# Mutating an antibody Fv against the HicA toxin

The target is the HicA toxin of a bacterial toxin-antitoxin system from Clostridia.

Target sequence: MSNLPHITGPELIRALQRLGFYVARRKGSHNFLPHVEDPTRVAVVATHNGETIPPGTLTAILRTAKITVEELRKYI

Starting Fv, numbered sequentially along each chain: VH: QITLKESGPTLVKPTQTLTLTCTVSGFSLTDYNVHWIRQPPGKALEWLGVIWFAGYARYNAAFMSRLTITKDNSKNQVVLTMNNMDPVDTATYYCARSEIDQLWFDYWGQGTLVTVSS VL: DIQMTQSPSSLSASVGDRVTITCKASQDIDDGLAWYQQKPGKAPKLLIYDASTRFTGVPDRFSGSGYGTDFTFTISSLQPEDIATYFCQQTYPTDATFGQGTKLEIK

Backbone model:
């Protein structure tokens, strides 16, 4: 949980796409990204103009996507 | 110049497996998604599936039981395999690209007509 | 699945006429709509994306508008080379759904 990267919504979406997630739907600023092989893994990522994702929000996204910080760092 | 070109058989018998190759030029398969779309004669376009820049594939649910899309980044090739062909699968098959963060197809191949008959 | 319904299915117009084609989505897609032109025996060409943005090199007589479920494509002054079938497409990343097309003929 410590050592979270400082990344924007678009940067996280790109990393998630490399981890097998895809944008299935957009609604407003929210992007819904299920995993191609495991539909129980879902990320919901809001995109804002150049803003970094708050640490608590990033932690929650990684938890619902079942991704470790270590895995995420490989694609940033 | 950006190009996509479909190649493969133009005649397939019922029950046989169709294999089509999309050869791309002017861009890298590691930077763009490639889709397969078909058009039965006189009918609407049907999206078949995609292979993402990262190498994962997703298929239209109506076809997913008999459809496989793979790619070889170094050969600039995307391959469609469709099992158990039927006369209703007669169509022009296109490959088309999209940018990784865009939802529309900016460049298309010319298409290849595949006829499925005895 | 999102279904796209186009109207009319065909139309005939004269050179210089204003032509309008509509597309309805079965659910709210915001501005996630593209329009394509397909000439006989040819692949589709992208004209409009994000409902109203012209793709590079597309003449300004082609325009699009709409948001939500109701979308309109317009050719402001029909030219002889505009004979084609026109399709809408909802632009979600992986589950592209196309309208059935509108065949445009010149009188």
């Amino acid at each position: 949980m410590s050592n979270l990267p400082h990344i924007t919504g678009p940067e996280l979406i790109r990393a998630l796409q490399r981890l097998g997630f895809y944008v299935a739907r957009r609604k407003g600023s929210h992007n819904f990204l299920p995993h191609v092989e495991d539909p129980t893994r879902v990320a919901v990522v809001a995109t804002h103009n150049g803003e970094t994702i708050p640490p608590g929000t990033l932690t929650a996204i990684l938890r619902t996507a079942k991704i470790t910080v270590e895995e995420l760092r490989k694609y940033i | 110049q950006i190009t996509l070109k479909e190649s493969g058989p133009t005649l397939v018998k019922p029950t046989q497996t169709l294999t089509l190759t999309c050869t791309v030029s002017g861009f890298s398969l590691t930077d763009y998604n490639v889709h397969w779309i078909r058009q039965p004669p006189g009918k609407a376009l049907e999206w078949l599936g995609v292979i993402w820049f990262a190498g994962y594939a997703r298929y239209n649910a109506a076809f997913m039981s008999r459809l496989t899309i793979t790619k070889d980044n170094s050969k600039n090739q995307v391959v469609l395999t469709m099992n158990n062909m039927d006369p209703v699968d007669t169509a022009t098959y296109y490959c088309a690209r999209s940018e990784i963060d865009q939802l529309w197809f900016d460049y298309w191949g010319q298409g290849t007509l595949v006829t499925v008959s005895s | 699945d999102i279904q796209m319904t186009q109207s009319p299915s065909s139309l005939s117009a004269s050179v210089g006429d204003r032509v309008t084609i509509t597309c309805k989505a079965s659910q709210d897609i915001d501005d996630g709509l593209a329009w394509y032109q397909q000439k006989p025996g040819k692949a589709p060409k992208l004209l409009i994306y994000d409902a109203s943005t012209r793709f590079t090199g597309v003449p300004d007589r082609f325009s699009g508008s709409g948001y939500g479920t109701d979308f309109t494509f317009t050719i402001s002054s029909l030219q002889p080379e505009d004979i084609a079938t026109y399709f809408c497409q909802q632009t979600y990343p992986t589950d592209a759904t196309f309208g059935q097309g509108t065949k445009l003929e010149i009188k």

All structures here are computed, and each effect comes from comparing predictions rather than from measurement.

## Step 1: Light-chain Thr94Ser

Light-chain Thr94, in CDR-L3, rests against target Tyr22. Changing it to serine leaves predicted binding about the same, so the starting design remains the incumbent, the best design so far. Serine touches target Tyr22 and Ala24 and forms a backbone-to-backbone hydrogen bond with Ala24, but the added contacts bring no clear benefit.

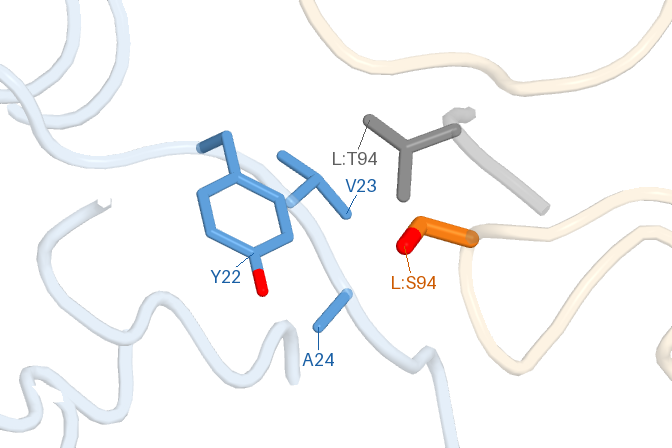
Light-chain Thr94Ser, with the old side chain in gray, the new one in orange, and target Tyr22, Val23 and Ala24 in blue. Dashes in these pictures mark polar contacts in a single prediction; the text goes by what most predictions agree on, which may be fewer bonds.

## Step 2: Heavy-chain Arg58Trp

Heavy-chain Arg58, in CDR-H2, lies against target Tyr22 and hydrogen-bonds to it. Tryptophan here is predicted to diminish binding, and arginine stays. The variant cannot be placed reliably on the target, so its contacts are unknown. A rigid ring may be unable to reproduce arginine's combination of packing and hydrogen bonding.

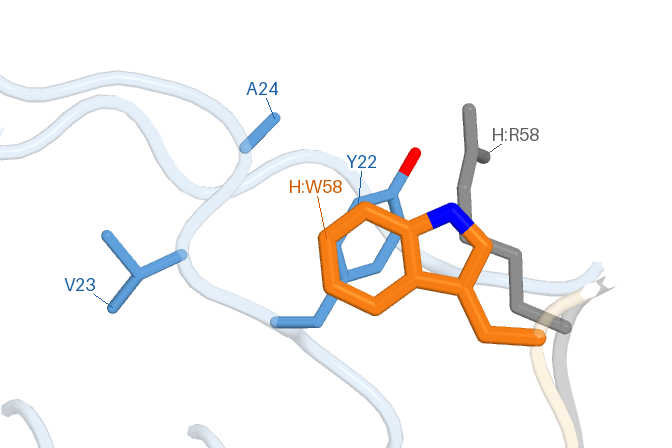
Heavy-chain Arg58Trp, laid onto the earlier design's pose, with target Tyr22, Val23 and Ala24.

## Step 3: Heavy-chain Asp101Gln/Trp104Tyr

Two CDR-H3 residues change together: Asp101, which grazes target Arg26, becomes glutamine, and Trp104, which has no consistent target contact, becomes tyrosine. The pair comes out far ahead in the prediction and is carried forward in a new incumbent.

Gln101 hydrogen-bonds to the backbone of target Pro10, packs against target Ile13, and bonds through its own backbone to target Arg26. Tyr104 still makes no lasting contact, while light-chain Thr94 gains a backbone hydrogen bond with target Ala24. The longer, neutral glutamine plausibly reaches the target helix better than aspartate, but the two mutations' contributions cannot be separated.

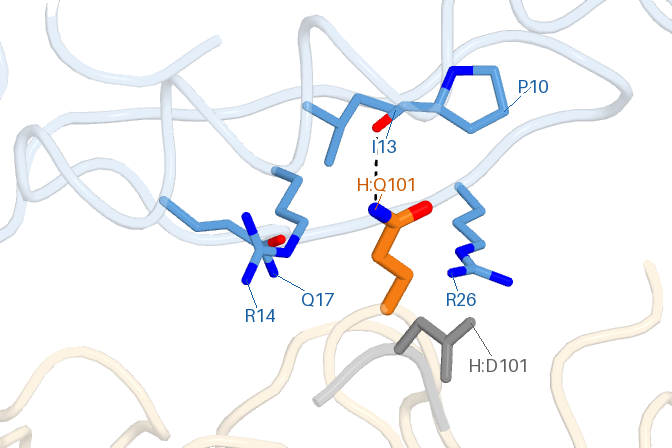
Heavy-chain Asp101Gln with target Pro10, Ile13, Arg14, Gln17 and Arg26.

## Step 4: Heavy-chain Tyr56Glu

In CDR-H2, Tyr56 hydrogen-bonds to the backbone of target Arg18 and covers target Leu19, Gly20 and Val36. Mutation to glutamate is predicted to diminish binding sharply and is discarded. No dependable binding arrangement emerges. A charged carboxylate is probably a poor substitute for a ring on this largely nonpolar patch.

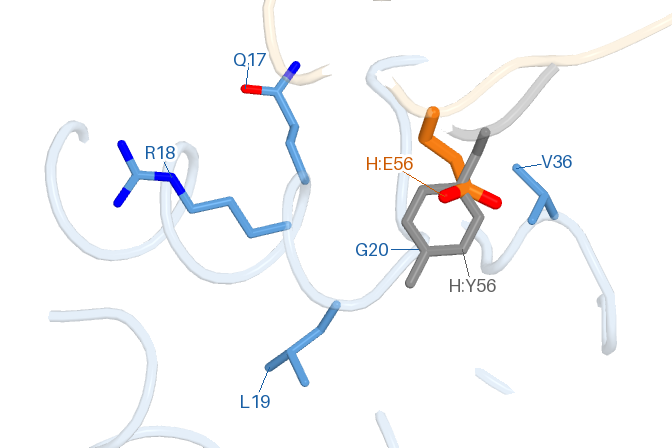
Heavy-chain Tyr56Glu beside target Arg18, Leu19, Gly20 and Val36.

## Step 5: Light-chain Pro93Thr

Light-chain Pro93, in CDR-L3, only brushes target Ala24. With threonine in its place, the design comes out ahead in the prediction and becomes the incumbent.

Thr93 itself just skims target Ala24 and Arg25. Its neighbor Tyr92, however, now forms a backbone-to-backbone hydrogen bond with target Arg26 and leans on target Lys27, and heavy-chain Leu103 also meets that arginine. Removing proline's constraint may let the loop settle alongside the target strand.

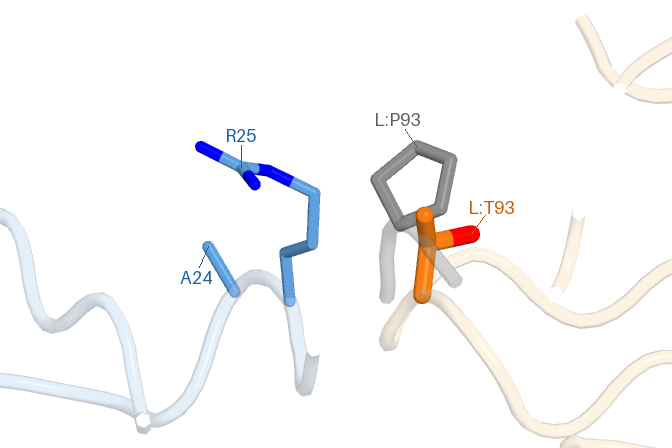
Light-chain Pro93Thr with target Ala24 and Arg25.

## Step 6: Heavy-chain Phe53Gly

The ring of Phe53, in CDR-H2, lies across Arg14, Gln17 and Arg18 of the target helix. Cutting it back to glycine puts the design far behind in the prediction, and the incumbent stands.

Gly53 has no stable target contact, and heavy-chain Gln101 loses its hold on target Pro10 and Ile13. A new salt bridge from heavy-chain Asp31 to target Arg14 does not compensate. The ring likely matters because it covers the long carbon stems of the helix's polar side chains.

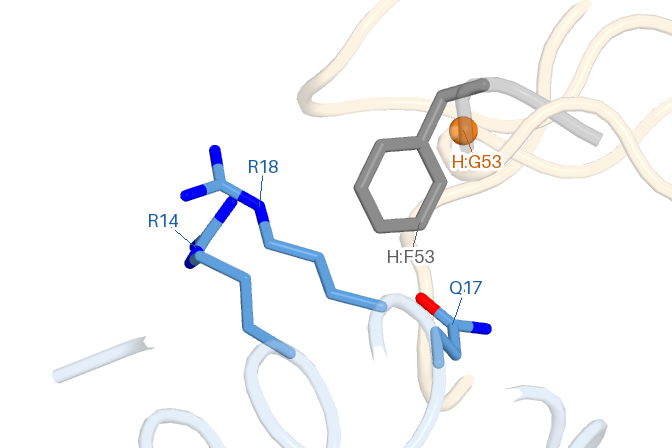
Heavy-chain Phe53Gly facing target Arg14, Gln17 and Arg18.

## Step 7: Heavy-chain Leu103Pro

Heavy-chain Leu103, in CDR-H3, sits against target Arg26. A proline here comes out roughly level in the prediction, so leucine is retained. The contact disappears, as does that between light-chain Tyr92 and target Lys27, suggesting that neither contributes much in this design.

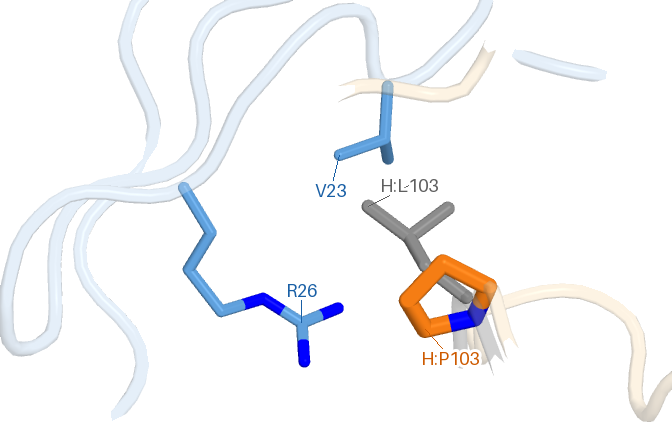
Heavy-chain Leu103Pro with target Val23 and Arg26.

## Step 8: Heavy-chain Phe53Glu

Heavy-chain Phe53, spanning target Arg14, Gln17 and Arg18, now becomes glutamate. Predicted binding is greatly diminished, and phenylalanine stays.

Glu53 forms a salt bridge with target Arg18, heavy-chain Asp31 forms one with target Arg14, and heavy-chain Gln101 gains packing against target Pro10. Meanwhile, light-chain Asp30 loses its bridge to target Lys27. Charge pairing, which water weakens at exposed sites, apparently cannot replace the ring's broad contact.

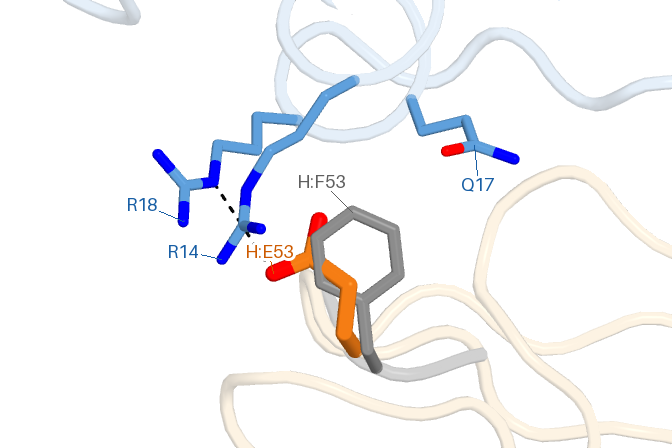
Heavy-chain Phe53Glu facing target Arg14, Gln17 and Arg18.

## Step 9: Heavy-chain Gln101Thr

Heavy-chain Gln101 hydrogen-bonds to the backbone of target Pro10, touches target Ile13 and makes a backbone bond to target Arg26. Threonine comes out far behind in the prediction and is not kept.

It preserves the Ile13 and Arg26 contacts but loses the bond to Pro10, probably because it is too short. This single mutation shows that glutamine matters to the incumbent, although threonine's branching could also disturb the loop.

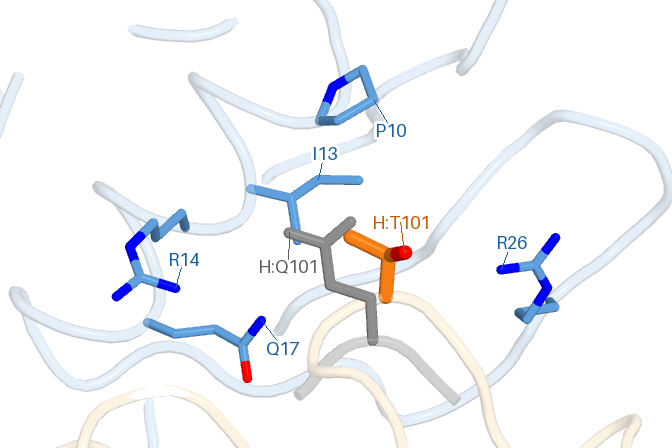
Heavy-chain Gln101Thr with target Pro10, Ile13, Arg14, Gln17 and Arg26.

## Step 10: Light-chain Thr93Leu

Light-chain Thr93 makes only glancing contact with target Ala24 and Arg25. Substituting leucine has little effect on predicted binding, and the incumbent holds. Leu93 packs against target Arg25 to no evident advantage, which fits the idea that the earlier gain here came from removing proline.

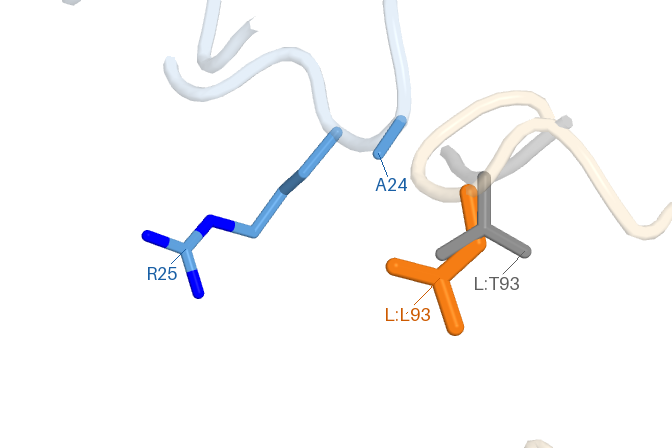
Light-chain Thr93Leu with target Ala24 and Arg25.

## Step 11: Heavy-chain Thr30Ser

In CDR-H1, Thr30 just reaches target Arg14. Serine leaves the prediction essentially unchanged and is not adopted. It makes the same faint contact, so threonine's methyl group seems to matter little at this edge of the interface.

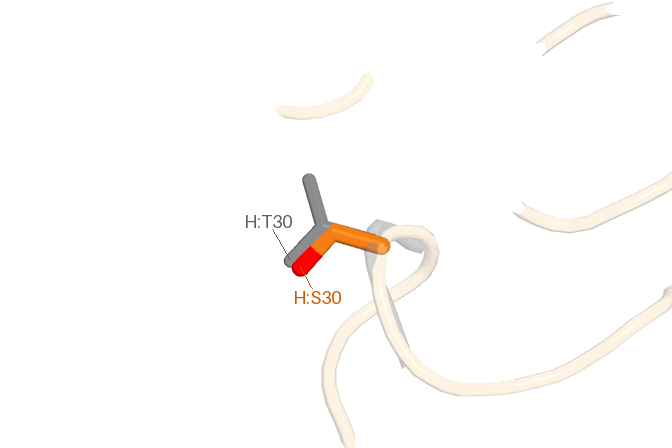
Heavy-chain Thr30Ser, with no target residue close enough to be drawn.

## Step 12: Heavy-chain Arg58Val/light-chain Thr93Tyr

Valine replaces heavy-chain Arg58, the hydrogen-bonding and packing partner of target Tyr22, while tyrosine replaces light-chain Thr93, at the fringe of target Ala24 and Arg25. Together they are predicted to diminish binding severely, and both are dropped.

Val58 still touches Tyr22 but loses the hydrogen bond. Tyr93 rests on target Arg25, heavy-chain Trp52 gains contact with target Val23, and heavy-chain Asp31 forms a salt bridge with target Arg14. Given step 2, losing arginine is the likelier cause, though the tyrosine may contribute.

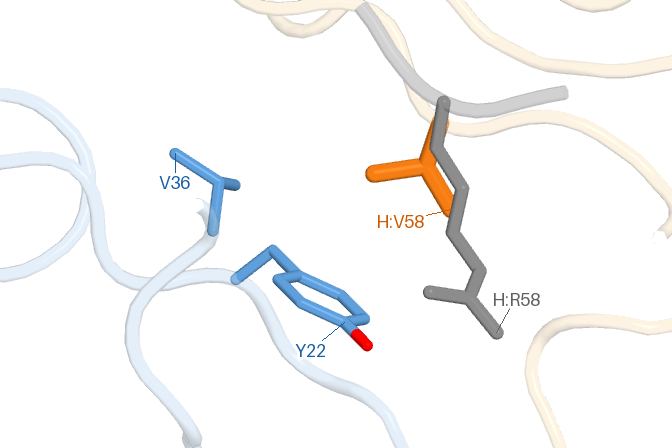
Heavy-chain Arg58Val with target Tyr22 and Val36.

## Step 13: Heavy-chain Tyr56Val

In the incumbent, heavy-chain Tyr56 bonds to the backbone of target Arg18 and lies over target Gly20 and Val36. The valine variant falls far behind in the prediction and is set aside.

Val56 scarcely reaches Val36, and heavy-chain Gln101 loses its bond to target Pro10, although heavy-chain Thr30 and Asp31 gain polar contacts with target Arg14. Nonpolar character alone seems insufficient: both valine and glutamate lack tyrosine's reach, flat ring and hydroxyl.

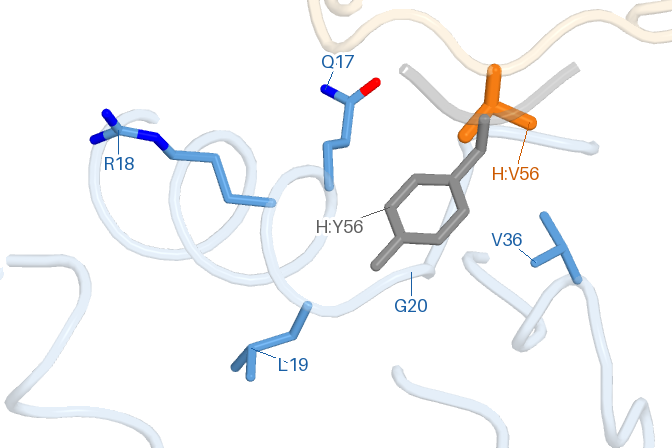
Heavy-chain Tyr56Val beside target Arg18, Leu19, Gly20 and Val36.

## Step 14: Heavy-chain Phe53His/Gln102Asp

Heavy-chain Phe53, lying on target Arg14, Gln17 and Arg18, becomes histidine, and CDR-H3 Gln102, hydrogen-bonded to target Arg26, becomes aspartate. The prediction puts this pair far behind the incumbent, which is retained.

The variant's placement is too uncertain for contacts to explain the result. A smaller, more polar ring at position 53 would fit the earlier losses there, but the aspartate could also be responsible.

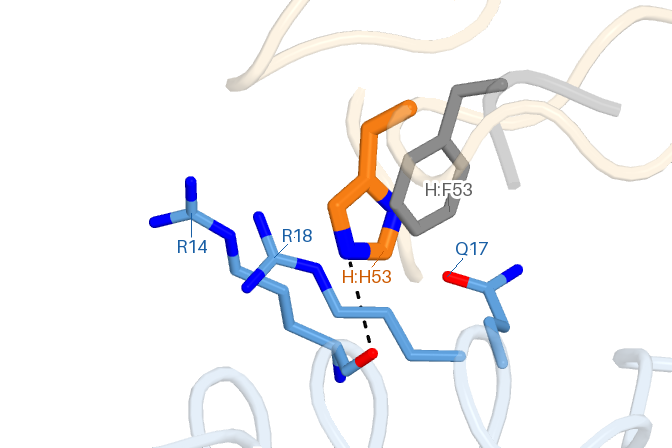
Heavy-chain Phe53His facing target Arg14, Gln17 and Arg18.

## Step 15: Light-chain Thr94Val

Light-chain Thr94 now hydrogen-bonds to the backbone of target Val23 and pairs backbone to backbone with target Ala24. Valine, which swaps the hydroxyl for a methyl group, is predicted to boost binding and joins the incumbent.

Val94 gives up the Val23 bond but keeps the backbone pairing and packs against Ala24. Heavy-chain Thr30 gains a backbone hydrogen bond and Asp31 a salt bridge, both with target Arg14. Heavy-chain Leu103 reaches target Arg25, while heavy-chain Gln101 loses its bond to target Pro10. Since serine made little difference in the starting design, the gain may reflect a better nonpolar fit against the strand.

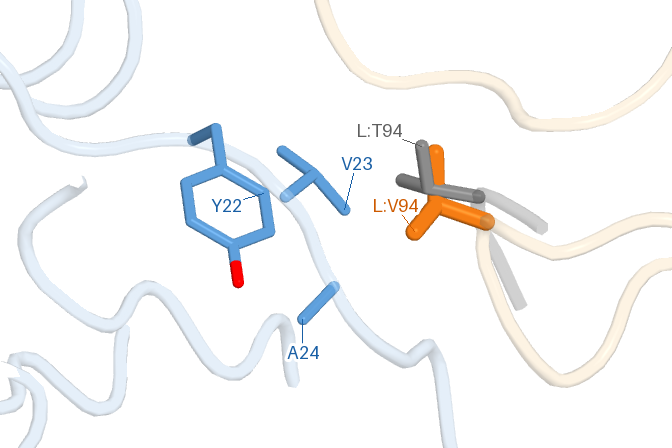
Light-chain Thr94Val with target Tyr22, Val23 and Ala24.

## Step 16: Heavy-chain Arg58Tyr

Heavy-chain Arg58, still packed against and hydrogen-bonded to target Tyr22, is changed to tyrosine. This design comes out behind in the prediction, so arginine remains. The new ring touches Tyr22 without bonding to it, suggesting that packing alone does only part of arginine's job.

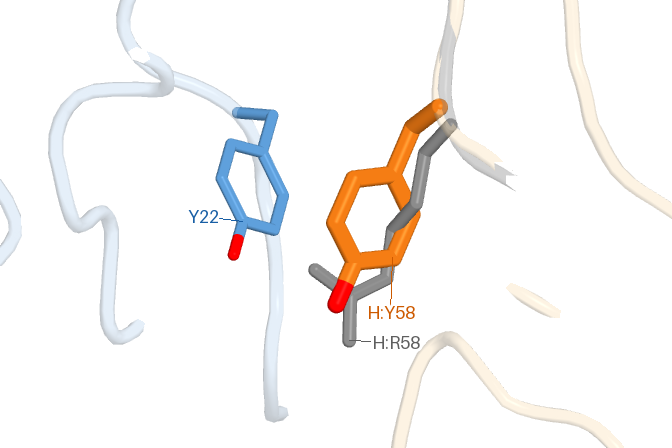
Heavy-chain Arg58Tyr beside target Tyr22.

## Step 17: Heavy-chain Trp52Phe

Heavy-chain Trp52, in CDR-H2, also leans on target Tyr22. Mutation to phenylalanine is predicted to boost binding and gives a new incumbent.

Phe52 keeps the Tyr22 contact. Elsewhere, packing is lost between heavy-chain Ala54 and target Arg18, heavy-chain Gln101 and target Ile13, and light-chain Asp30 and target Lys27. The smaller ring may fit more easily, but the contacts do not explain the gain.

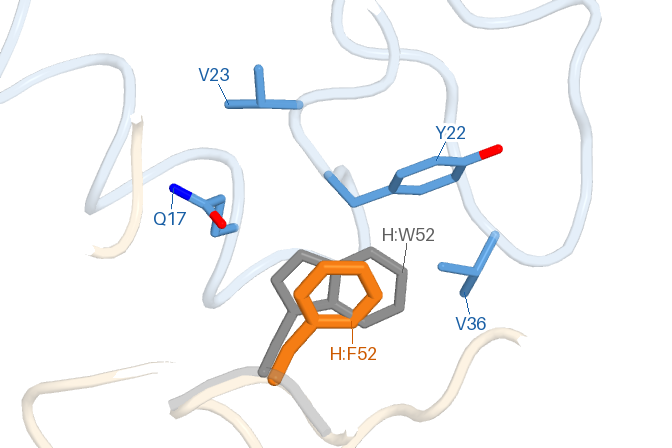
Heavy-chain Trp52Phe with target Gln17, Tyr22, Val23 and Val36.

## Heavy-chain Trp52Phe/Asp101Gln/Trp104Tyr with light-chain Pro93Thr/Thr94Val

The best design overall carries these five mutations. It comes out far ahead of the starting Fv in the prediction, and its interface is modelled with confidence.

Final sequence: VH: QITLKESGPTLVKPTQTLTLTCTVSGFSLTDYNVHWIRQPPGKALEWLGVIFFAGYARYNAAFMSRLTITKDNSKNQVVLTMNNMDPVDTATYYCARSEIQQLYFDYWGQGTLVTVSS VL: DIQMTQSPSSLSASVGDRVTITCKASQDIDDGLAWYQQKPGKAPKLLIYDASTRFTGVPDRFSGSGYGTDFTFTISSLQPEDIATYFCQQTYTVDATFGQGTKLEIK

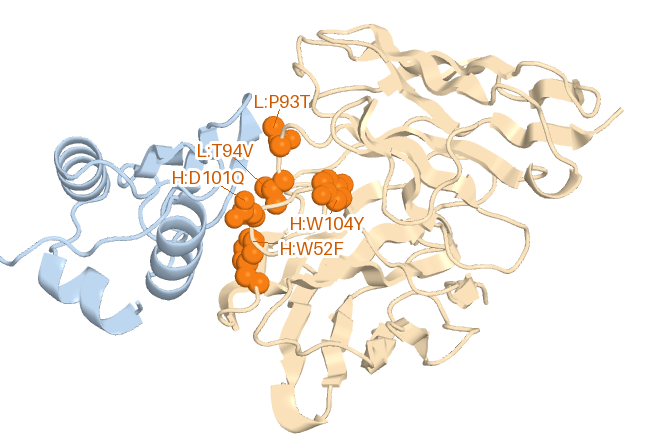
The whole final complex, with the target in pale blue, the binder in pale orange, and side chains that differ from the start as orange spheres.

## What this target wants from a binder

On the target helix, the predictions favor a nonpolar aromatic ring, heavy-chain Phe53, across target Arg14, Gln17 and Arg18. Heavy-chain Ile100 and Asp31 also contact this helix, though neither is mutated here. Glutamine is preferred at heavy-chain 101, but the reason is unsettled, since only its backbone bond to target Arg26 persists in the final model.

Around the target's loops, the predictions favor heavy-chain Tyr56 over target Gly20 and Val36. Target Tyr22 is best met by a hydrogen-bonding arginine at heavy-chain 58 and by phenylalanine rather than tryptophan at heavy-chain 52.

Along the target strand, they favor backbone pairing of light-chain Tyr92 and Val94 with target Arg26 and Ala24, respectively. This goes with a small nonpolar side chain at light-chain 94 and threonine or leucine rather than proline at 93. Heavy-chain 30 and 103 tolerate the mutations tried.

The changes to avoid are stripping the rings from heavy-chain 53 or 56, putting glutamate at either because target arginines are near, and trading heavy-chain Arg58 for a side chain that only packs.